Biochemist: A phenylalanine on a target helix lies among all three heavy-chain loops of our starting antibody Fv. The target is an SCP2 domain-containing protein from Onchocercidae.

Target sequence: MMQSGLFRFVLIGPDNVVKKWIVDFKVTPPVIAETGEGNVDVEMTMKDSDFMKIFTGKLQPDQVNMLI

Starting antibody: VH: QVQLVQSGAEVKKPGSSVKVSCKASGGSSIYYLISWVRQAPGQGLEYLGEVFPFLGLINYNKKFKGRVTITADKSTSTAYMELSSLRSEDTAVYYCARIDSGYVSGKPAELYWGQGTMVTVSS VL: DVVMTQSPLSLPVTLGQPASISCRSSQSLLYDDTWNNLNWFQQRPGQSPRRLIYKASNLASGVPDRFSGSGSGTDFTLKISRVEAEDVGVYYCMQDYDDTPTFGQGTKLEIK

Computed backbone of the complex, before any changes:
Amino acid sequence: MMQSGLFRFVLIGPDNVVKKWIVDFKVTPPVIAETGEGNVDVEMTMKDSDFMKIFTGKLQPDQVNMLI
Amino acid sequence: QVQLVQSGAEVKKPGSSVKVSCKASGGSSIYYLISWVRQAPGQGLEYLGEVFPFLGLINYNKKFKGRVTITADKSTSTAYMELSSLRSEDTAVYYCARIDSGYVSGKPAELYWGQGTMVTVSS
Amino acid sequence: DVVMTQSPLSLPVTLGQPASISCRSSQSLLYDDTWNNLNWFQQRPGQSPRRLIYKASNLASGVPDRFSGSGSGTDFTLKISRVEAEDVGVYYCMQDYDDTPTFGQGTKLEIK
């Protein structure tokens, strides 16, 4: 289970374009902020396909160095 | 309860394109994946790709060499799969499936299926 | 692509008897020594597929406990302890270990 807080996910697409998203885990369900910029508690970098795998439960963040 | 309703059956000529829609109703989460799978008559299941509509993230099965285009419209809760340059072997039932996030719980998300859309490619 | 091979492809079973379906993958499906990304699906005649088992051995919601899954690495088994009439259909294993999920050929279960 992921800790509460503001997380920035730095997602690397197949074209190597980087996009940033801030996810607020202080609420249930988590909320994706309107901007990927600003202060956060944790920043994680991953492939966008790995992010999609998290939603299906195939990966846990700590096991792909996406730790809190 | 989430329900997925797909567009109706289509008959297409070789070389044309088809676009199948998958509209979600119900459910409380706006964070979900839509996957597309097909099944030729009397055959098994084959993955086409998937989309995470909220962020526009997409994964494709490279076997289709760019013939598959997956899109989503968040405002209508509808995902689309377009298959171009149709061949007779593309005759199949096309399914969408929805996976709501299991990220918080660590459990696999609930999996909901559309009713399927028959696409027949014939001259 | 990861190749999924099922056996048998046709499985006639007497009502009330056990059934067993085997699935082999061309590479290990074990993620980080924790779980296997292997699923079992059931497709009843004229219906959409339904997930029975995830992570090799976990029952999906609403699936009767007469279904069980086992195995690790490259070899997996789906078992039905007592086959019922409603179990008629085609069973598929599916790996979602890599970015392109692949399915086995299917096993058609019939009541003889």

Structural biologist: That is target Phe55, numbering sequentially along each chain, with no antibody scheme. Every structure and outcome here is predicted, and none is measured.

Biochemist: What happens to binding with heavy S29N + L55F + S105E and light Y31R?

Structural biologist: It is predicted to improve, making this the current lead. Heavy Phe55 keeps leucine's contacts with target Trp21, Ile32 and Phe51 and adds target Phe55, plausibly filling that hydrophobic patch better. Heavy Glu105 reaches target Met1, while heavy 29 still has no steady partner. Light Arg31 loses tyrosine's hydrogen bond to target Gln63 but keeps its packing. No single substitution can take the credit.

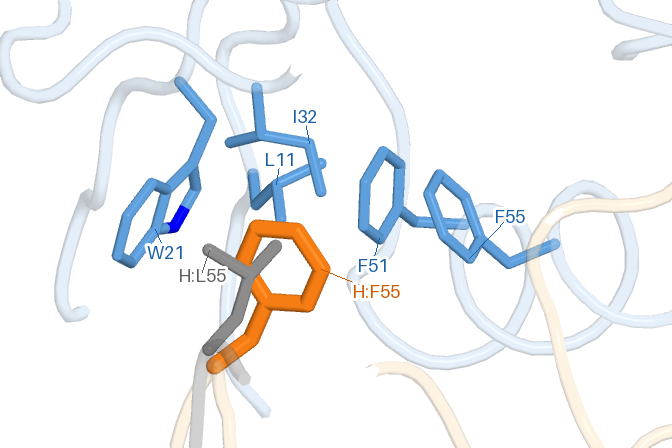
Heavy L55F, old side chain gray and new orange, with target Leu11, Trp21, Ile32, Phe51 and Phe55 in blue. Dashes in these pictures mark polar contacts in a single prediction; some don't hold up in repeat predictions, and the text doesn't count them.

Biochemist: Does heavy F52W + S101M + E105L with light N37W loosen the hold?

Structural biologist: Yes, the predicted hold drops sharply, and no reliable pose emerges. In the current lead, heavy Phe52 and Ser101 both lie against target Phe55, and light Asn37 hydrogen-bonds to the backbone of target Lys58. Larger side chains may crowd these places.

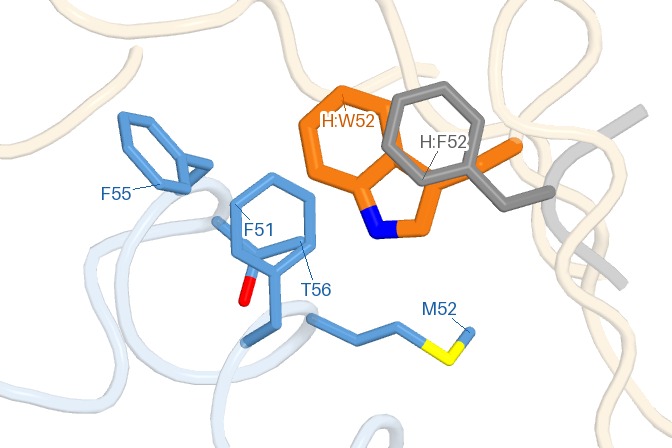
Heavy F52W with target Phe51, Met52, Phe55 and Thr56.

Biochemist: Does light D32L bring stronger binding than the current lead's?

Structural biologist: No, computed binding is far weaker, with no dependable pose. The aspartate only grazes target Gln63, so its contacts don't explain the loss.

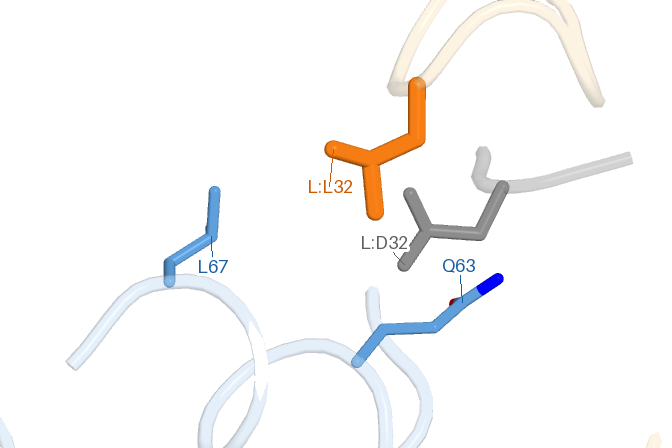
Light D32L with target Gln63 and Leu67.

Biochemist: Does heavy F55E with light R31G + Y97V + D98M do anything to binding?

Structural biologist: Yes, it greatly weakens predicted binding and leaves the pose uncertain. Putting a charge where heavy Phe55 meets the hydrophobic patch is a likely cost, though glycine also removes the light-chain arginine resting on target Leu59 and Gln63.

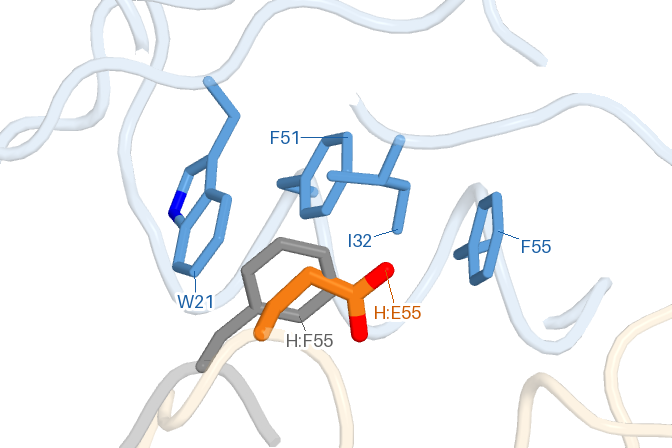
Heavy F55E with target Trp21, Ile32, Phe51 and Phe55.

Biochemist: What happens with heavy F52R and light K55H + D98Y + D99T?

Structural biologist: Modelled binding gets much weaker, and the antibody cannot be placed reliably. Threonine cannot keep light Asp99's salt bridges to target Lys47 and Lys53, and arginine brings charge where heavy Phe52 meets target Met52 and Phe55. Either could contribute.

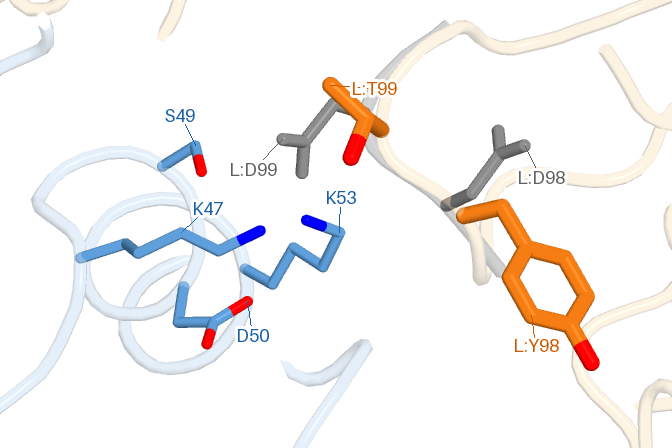
Light D99T + D98Y, laid onto the earlier design's pose, with target Lys47, Ser49, Asp50 and Lys53.

Biochemist: Does heavy F54D + G102V + V104D with light W35Y reduce the hold?

Structural biologist: No, the predicted hold is firmer, and this becomes the current lead. Heavy Val102 makes a backbone-to-backbone hydrogen bond with target Phe55, which glycine only brushes. Light Tyr35 covers less than tryptophan and bonds to the target backbone at Gln60 instead of Lys58. The two aspartates give up packing on target Ile32 and Thr28, so the gain belongs to the set as a whole.

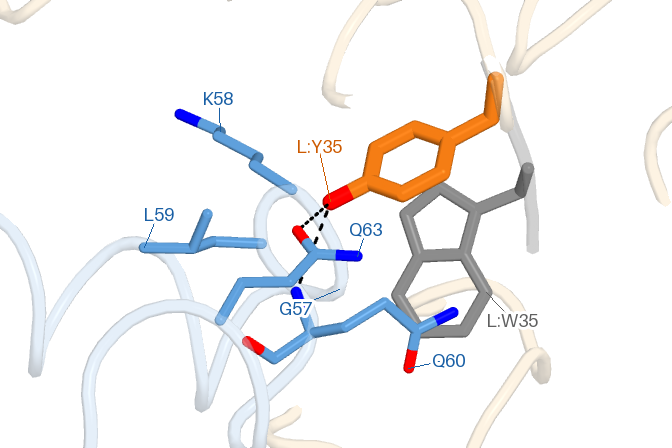
Light W35Y with target Gly57, Lys58, Leu59, Gln60 and Gln63.

Biochemist: Does heavy Y31I + L33R + F52I + G106Q bind more strongly?

Structural biologist: No, predicted binding weakens and the pose shifts. Heavy Ile52 keeps target Met52 but loses Phe51 and Phe55, suggesting that a ring suits those aromatic neighbours. Heavy Arg33 loses target Met52, and heavy Ile31 trades target Pro29 and Pro30 for Phe55.

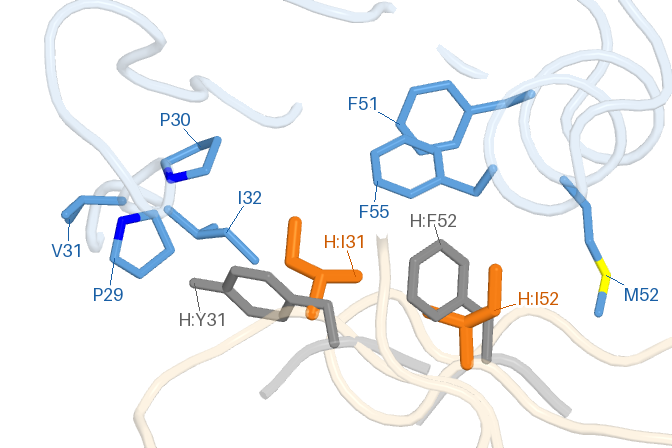
Heavy Y31I + F52I with target Pro29, Pro30, Ile32, Phe51, Met52 and Phe55.

Biochemist: Does light D99E do anything at all?

Structural biologist: Yes, it weakens computed binding. Glutamate keeps the hydrogen bond to target Ser49 but loses the salt bridge to Lys53. The charge is unchanged, so the extra methylene probably misplaces the carboxylate.

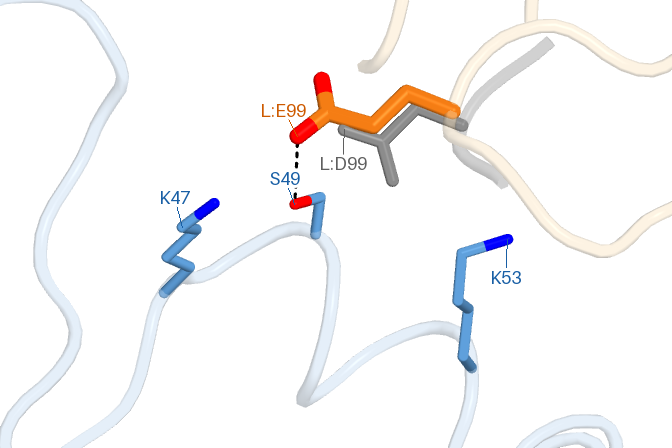
Light D99E with target Lys47, Ser49 and Lys53.

Biochemist: What if we go with heavy I30L + S101F + V102I + D104F?

Structural biologist: Binding is expected to get weaker. Heavy Phe104 gains target Phe25, but heavy 102 loses its backbone bond to target Phe55, and heavy 30 loosens from target Pro29. The added hydrophobic surface apparently doesn't compensate.

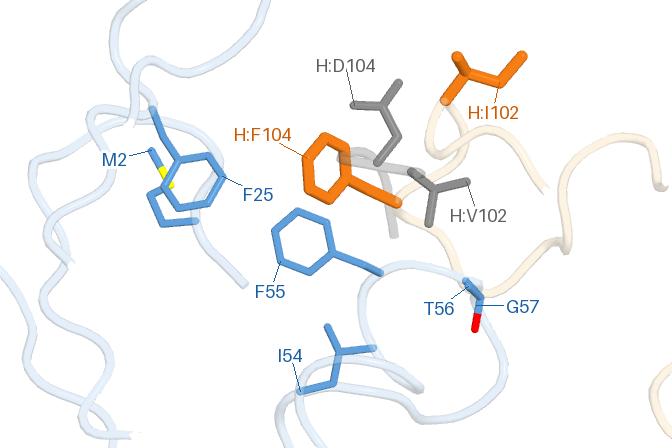
Heavy V102I + D104F with target Met2, Phe25, Ile54, Phe55, Thr56 and Gly57.

Biochemist: Does light D32L reduce the hold when made on the current lead?

Structural biologist: No, the modelled hold is about the same, and the substitution isn't kept. Leucine rests on target Gln63, where aspartate has no lasting contact. Its earlier heavy cost seems to depend on the surrounding sequence.

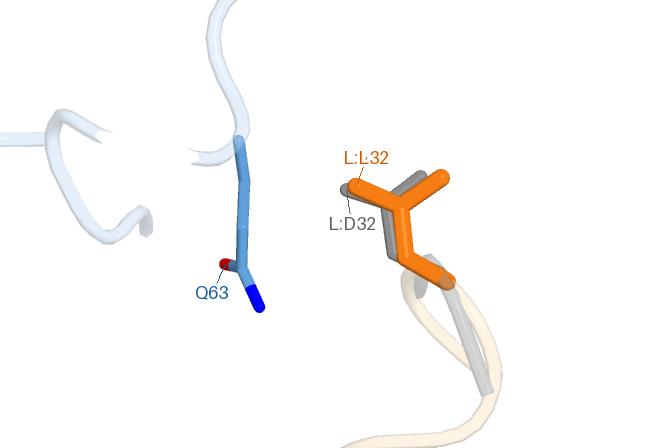
Light D32L with target Gln63.

Biochemist: Does heavy F55Y + L57T + I58M with light D32E strengthen binding?

Structural biologist: No, predicted binding falls steeply, without a trustworthy pose. Heavy Phe55 and Leu57 together cover target Leu11, Trp21, Val23, Ile32, Phe51 and Met52. Both replacements bring hydroxyls, which may be costly to bury there.

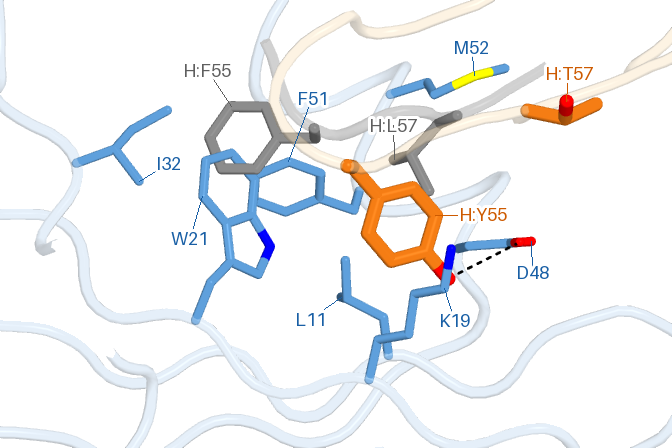
Heavy F55Y + L57T with target Leu11, Trp21, Ile32, Asp48, Phe51 and Met52.

Biochemist: Does heavy S101Y alone affect binding?

Structural biologist: Yes, it weakens it in the prediction. Tyrosine keeps serine's contact with target Phe55 and adds Pro30, so the contacts don't explain the loss. A preference for a small residue would fit the methionine and phenylalanine variants too.

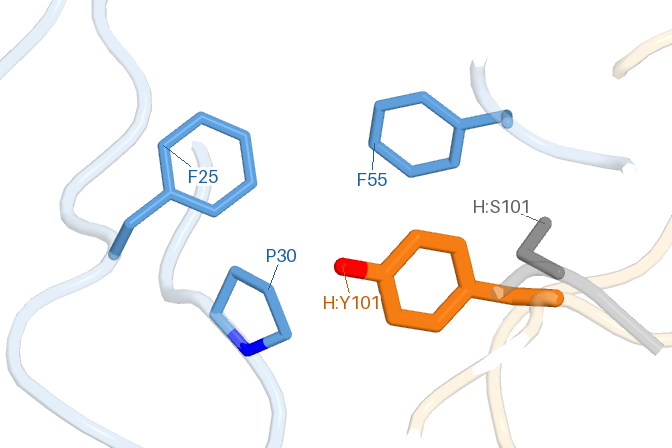
Heavy S101Y with target Phe25, Pro30 and Phe55.

Biochemist: What happens with heavy Y103S + E105K + A109Q and light D98E?

Structural biologist: Computed binding gets weaker. Heavy 103 lets go of target Pro30 and Phe55, heavy 105 of target Met1, and heavy 109 of target Thr56. Light 98 skims target Lys53 either way, so the lost heavy-chain packing is the likelier cause.

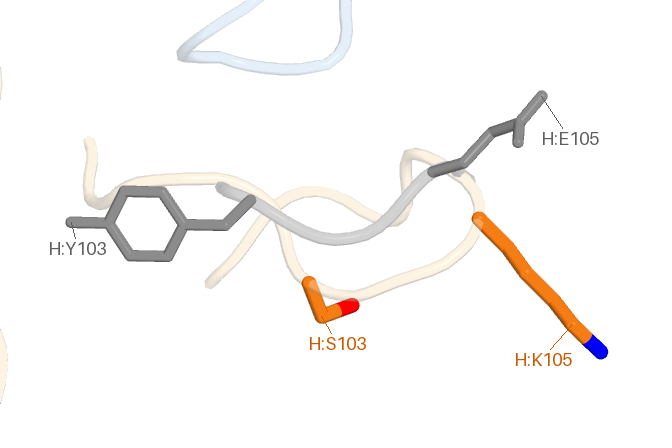
Heavy Y103S + E105K, the old binder laid onto the new pose, with no target residue close enough to draw.

Biochemist: Does heavy I30M + D100F + S101W with light N37D loosen the hold?

Structural biologist: Yes, the predicted hold is greatly reduced. Heavy Trp101 reaches beyond target Phe55 to Val23, Phe25 and Ile32, but heavy Phe52 and Asn59 lose target Met52, and heavy 30 loses target Pro29. Light 37 also loses its bond to target Lys58. Bulk in one place may unseat contacts elsewhere.

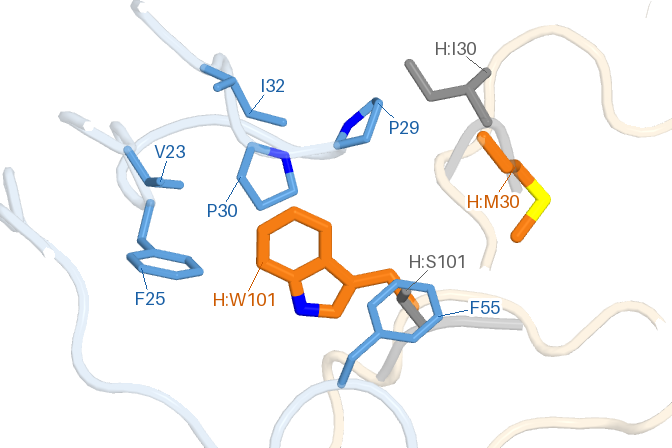
Heavy S101W + I30M with target Val23, Phe25, Pro29, Pro30, Ile32 and Phe55.

Biochemist: Does heavy Y31L bring stronger binding than the current lead's?

Structural biologist: Yes, stronger binding is predicted, and this becomes the current lead. Leucine gives up target Pro29 and a hydrogen bond to Pro30's backbone, still touches Pro30 and Ile32, and gains Phe55. Heavy Asp54 and Tyr103 also pick up target Ile32 and Phe25, respectively. A compact hydrophobe seems to fit better; isoleucine also reaches target Phe55, but its companion substitutions obscure its effect.

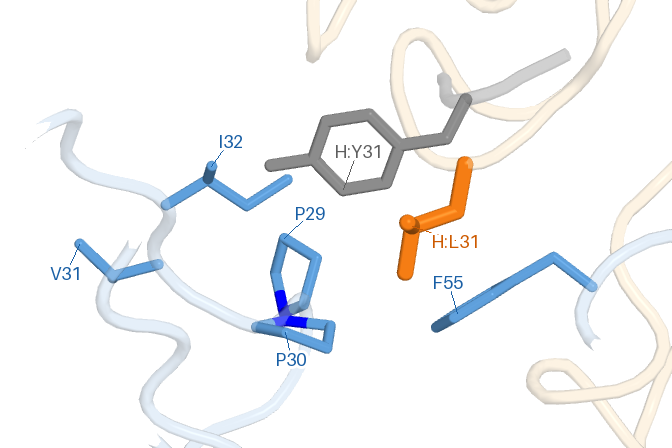
Heavy Y31L with target Pro29, Pro30, Val31, Ile32 and Phe55.

Biochemist: Does light N37L do anything to binding?

Structural biologist: Yes, it weakens modelled binding. Leucine touches target Lys58 but cannot make asparagine's hydrogen bond to its backbone, and light Tyr35 loses its bond to target Gln60. New contacts, including a salt bridge from light Arg31 to target Asp50, apparently fall short of replacing them.

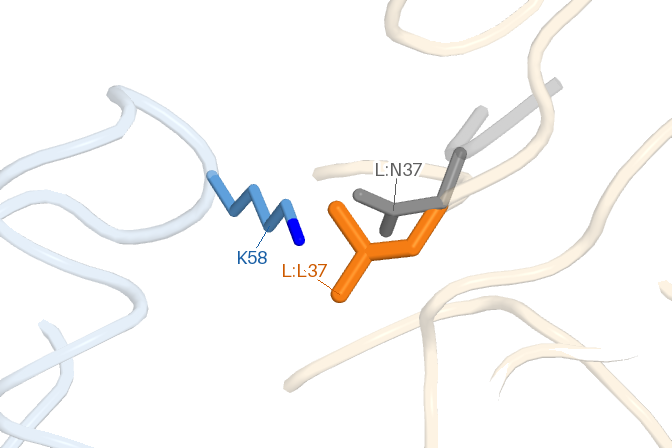
Light N37L with target Lys58.

Biochemist: What happens with heavy E50Q + F55M + N59I and light R31Y?

Structural biologist: Predicted binding gets far weaker. Heavy Met55 loses target Val23, heavy Gln50 loses target Met52, and light Tyr31 loses target Leu59. Hydrogen bonds to the target backbone at Phe55, Lys58 and Gln60 also vanish, so the damage is too widespread to assign.

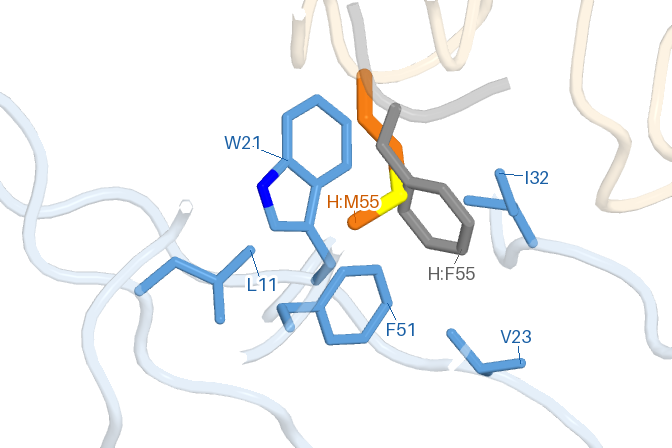
Heavy F55M with target Leu11, Trp21, Val23, Ile32 and Phe51.

Biochemist: Does heavy L111I reduce the hold?

Structural biologist: No, the computed hold is essentially unaffected, and the current lead stays. Neither side chain makes steady contact with the target.

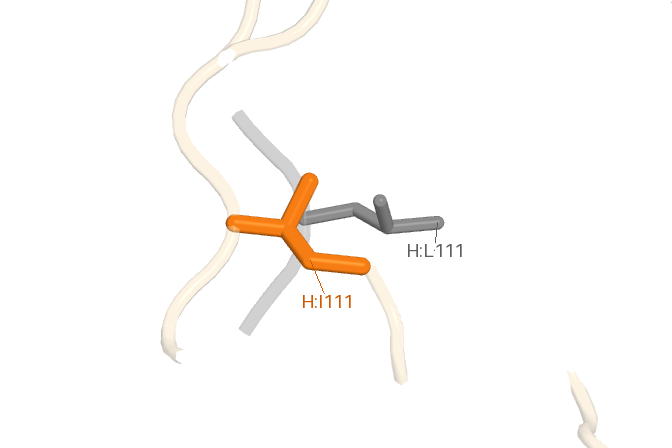
Heavy L111I, with no target residue close enough to draw.

Biochemist: Which design is best overall?

Structural biologist: The one carrying heavy S29N + Y31L + F54D + L55F + G102V + V104D + S105E and light Y31R + W35Y. It is predicted to bind far better than the start, with a confidently modelled interface.

Final antibody: VH: QVQLVQSGAEVKKPGSSVKVSCKASGGSNILYLISWVRQAPGQGLEYLGEVFPDFGLINYNKKFKGRVTITADKSTSTAYMELSSLRSEDTAVYYCARIDSVYDEGKPAELYWGQGTMVTVSS VL: DVVMTQSPLSLPVTLGQPASISCRSSQSLLRDDTYNNLNWFQQRPGQSPRRLIYKASNLASGVPDRFSGSGSGTDFTLKISRVEAEDVGVYYCMQDYDDTPTFGQGTKLEIK

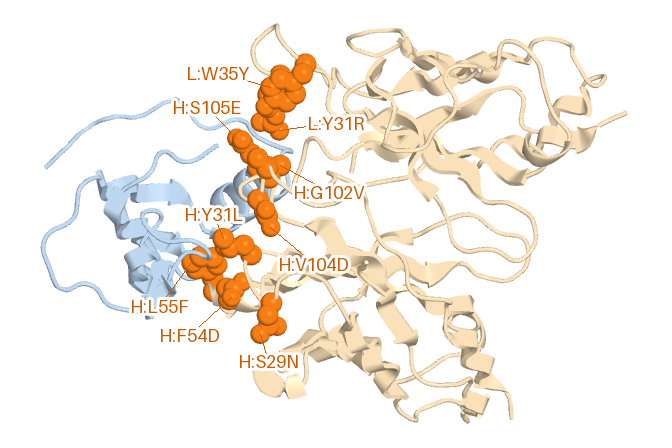
The final complex, target pale blue and binder pale orange, with side chains that differ from the start as orange spheres.

Biochemist: So what does this target want from a binder?

Structural biologist: The predictions favor a closely fitted hydrophobic centre over target Trp21, Ile32, Phe51, Met52 and Phe55: phenylalanines at heavy 52 and 55, and leucines at heavy 31, 33 and 57. Alongside, they favor a small serine at heavy 101, heavy Val102 pairing backbones with target Phe55, and heavy Tyr103 against target Phe25 and Pro30. The light chain supplies polar partners: Tyr35 and Asn37 for the target backbone at Gln60 and Lys58, and the short acid light Asp99 for target Lys53.

Single substitutions give the clearest guidance: prefer leucine to tyrosine at heavy 31, and avoid a large ring at heavy 101, a longer acid at light 99, or losing the hydrogen bond at light 37. Combined variants argue more tentatively against charge or added polarity at heavy 52, 55 and 57.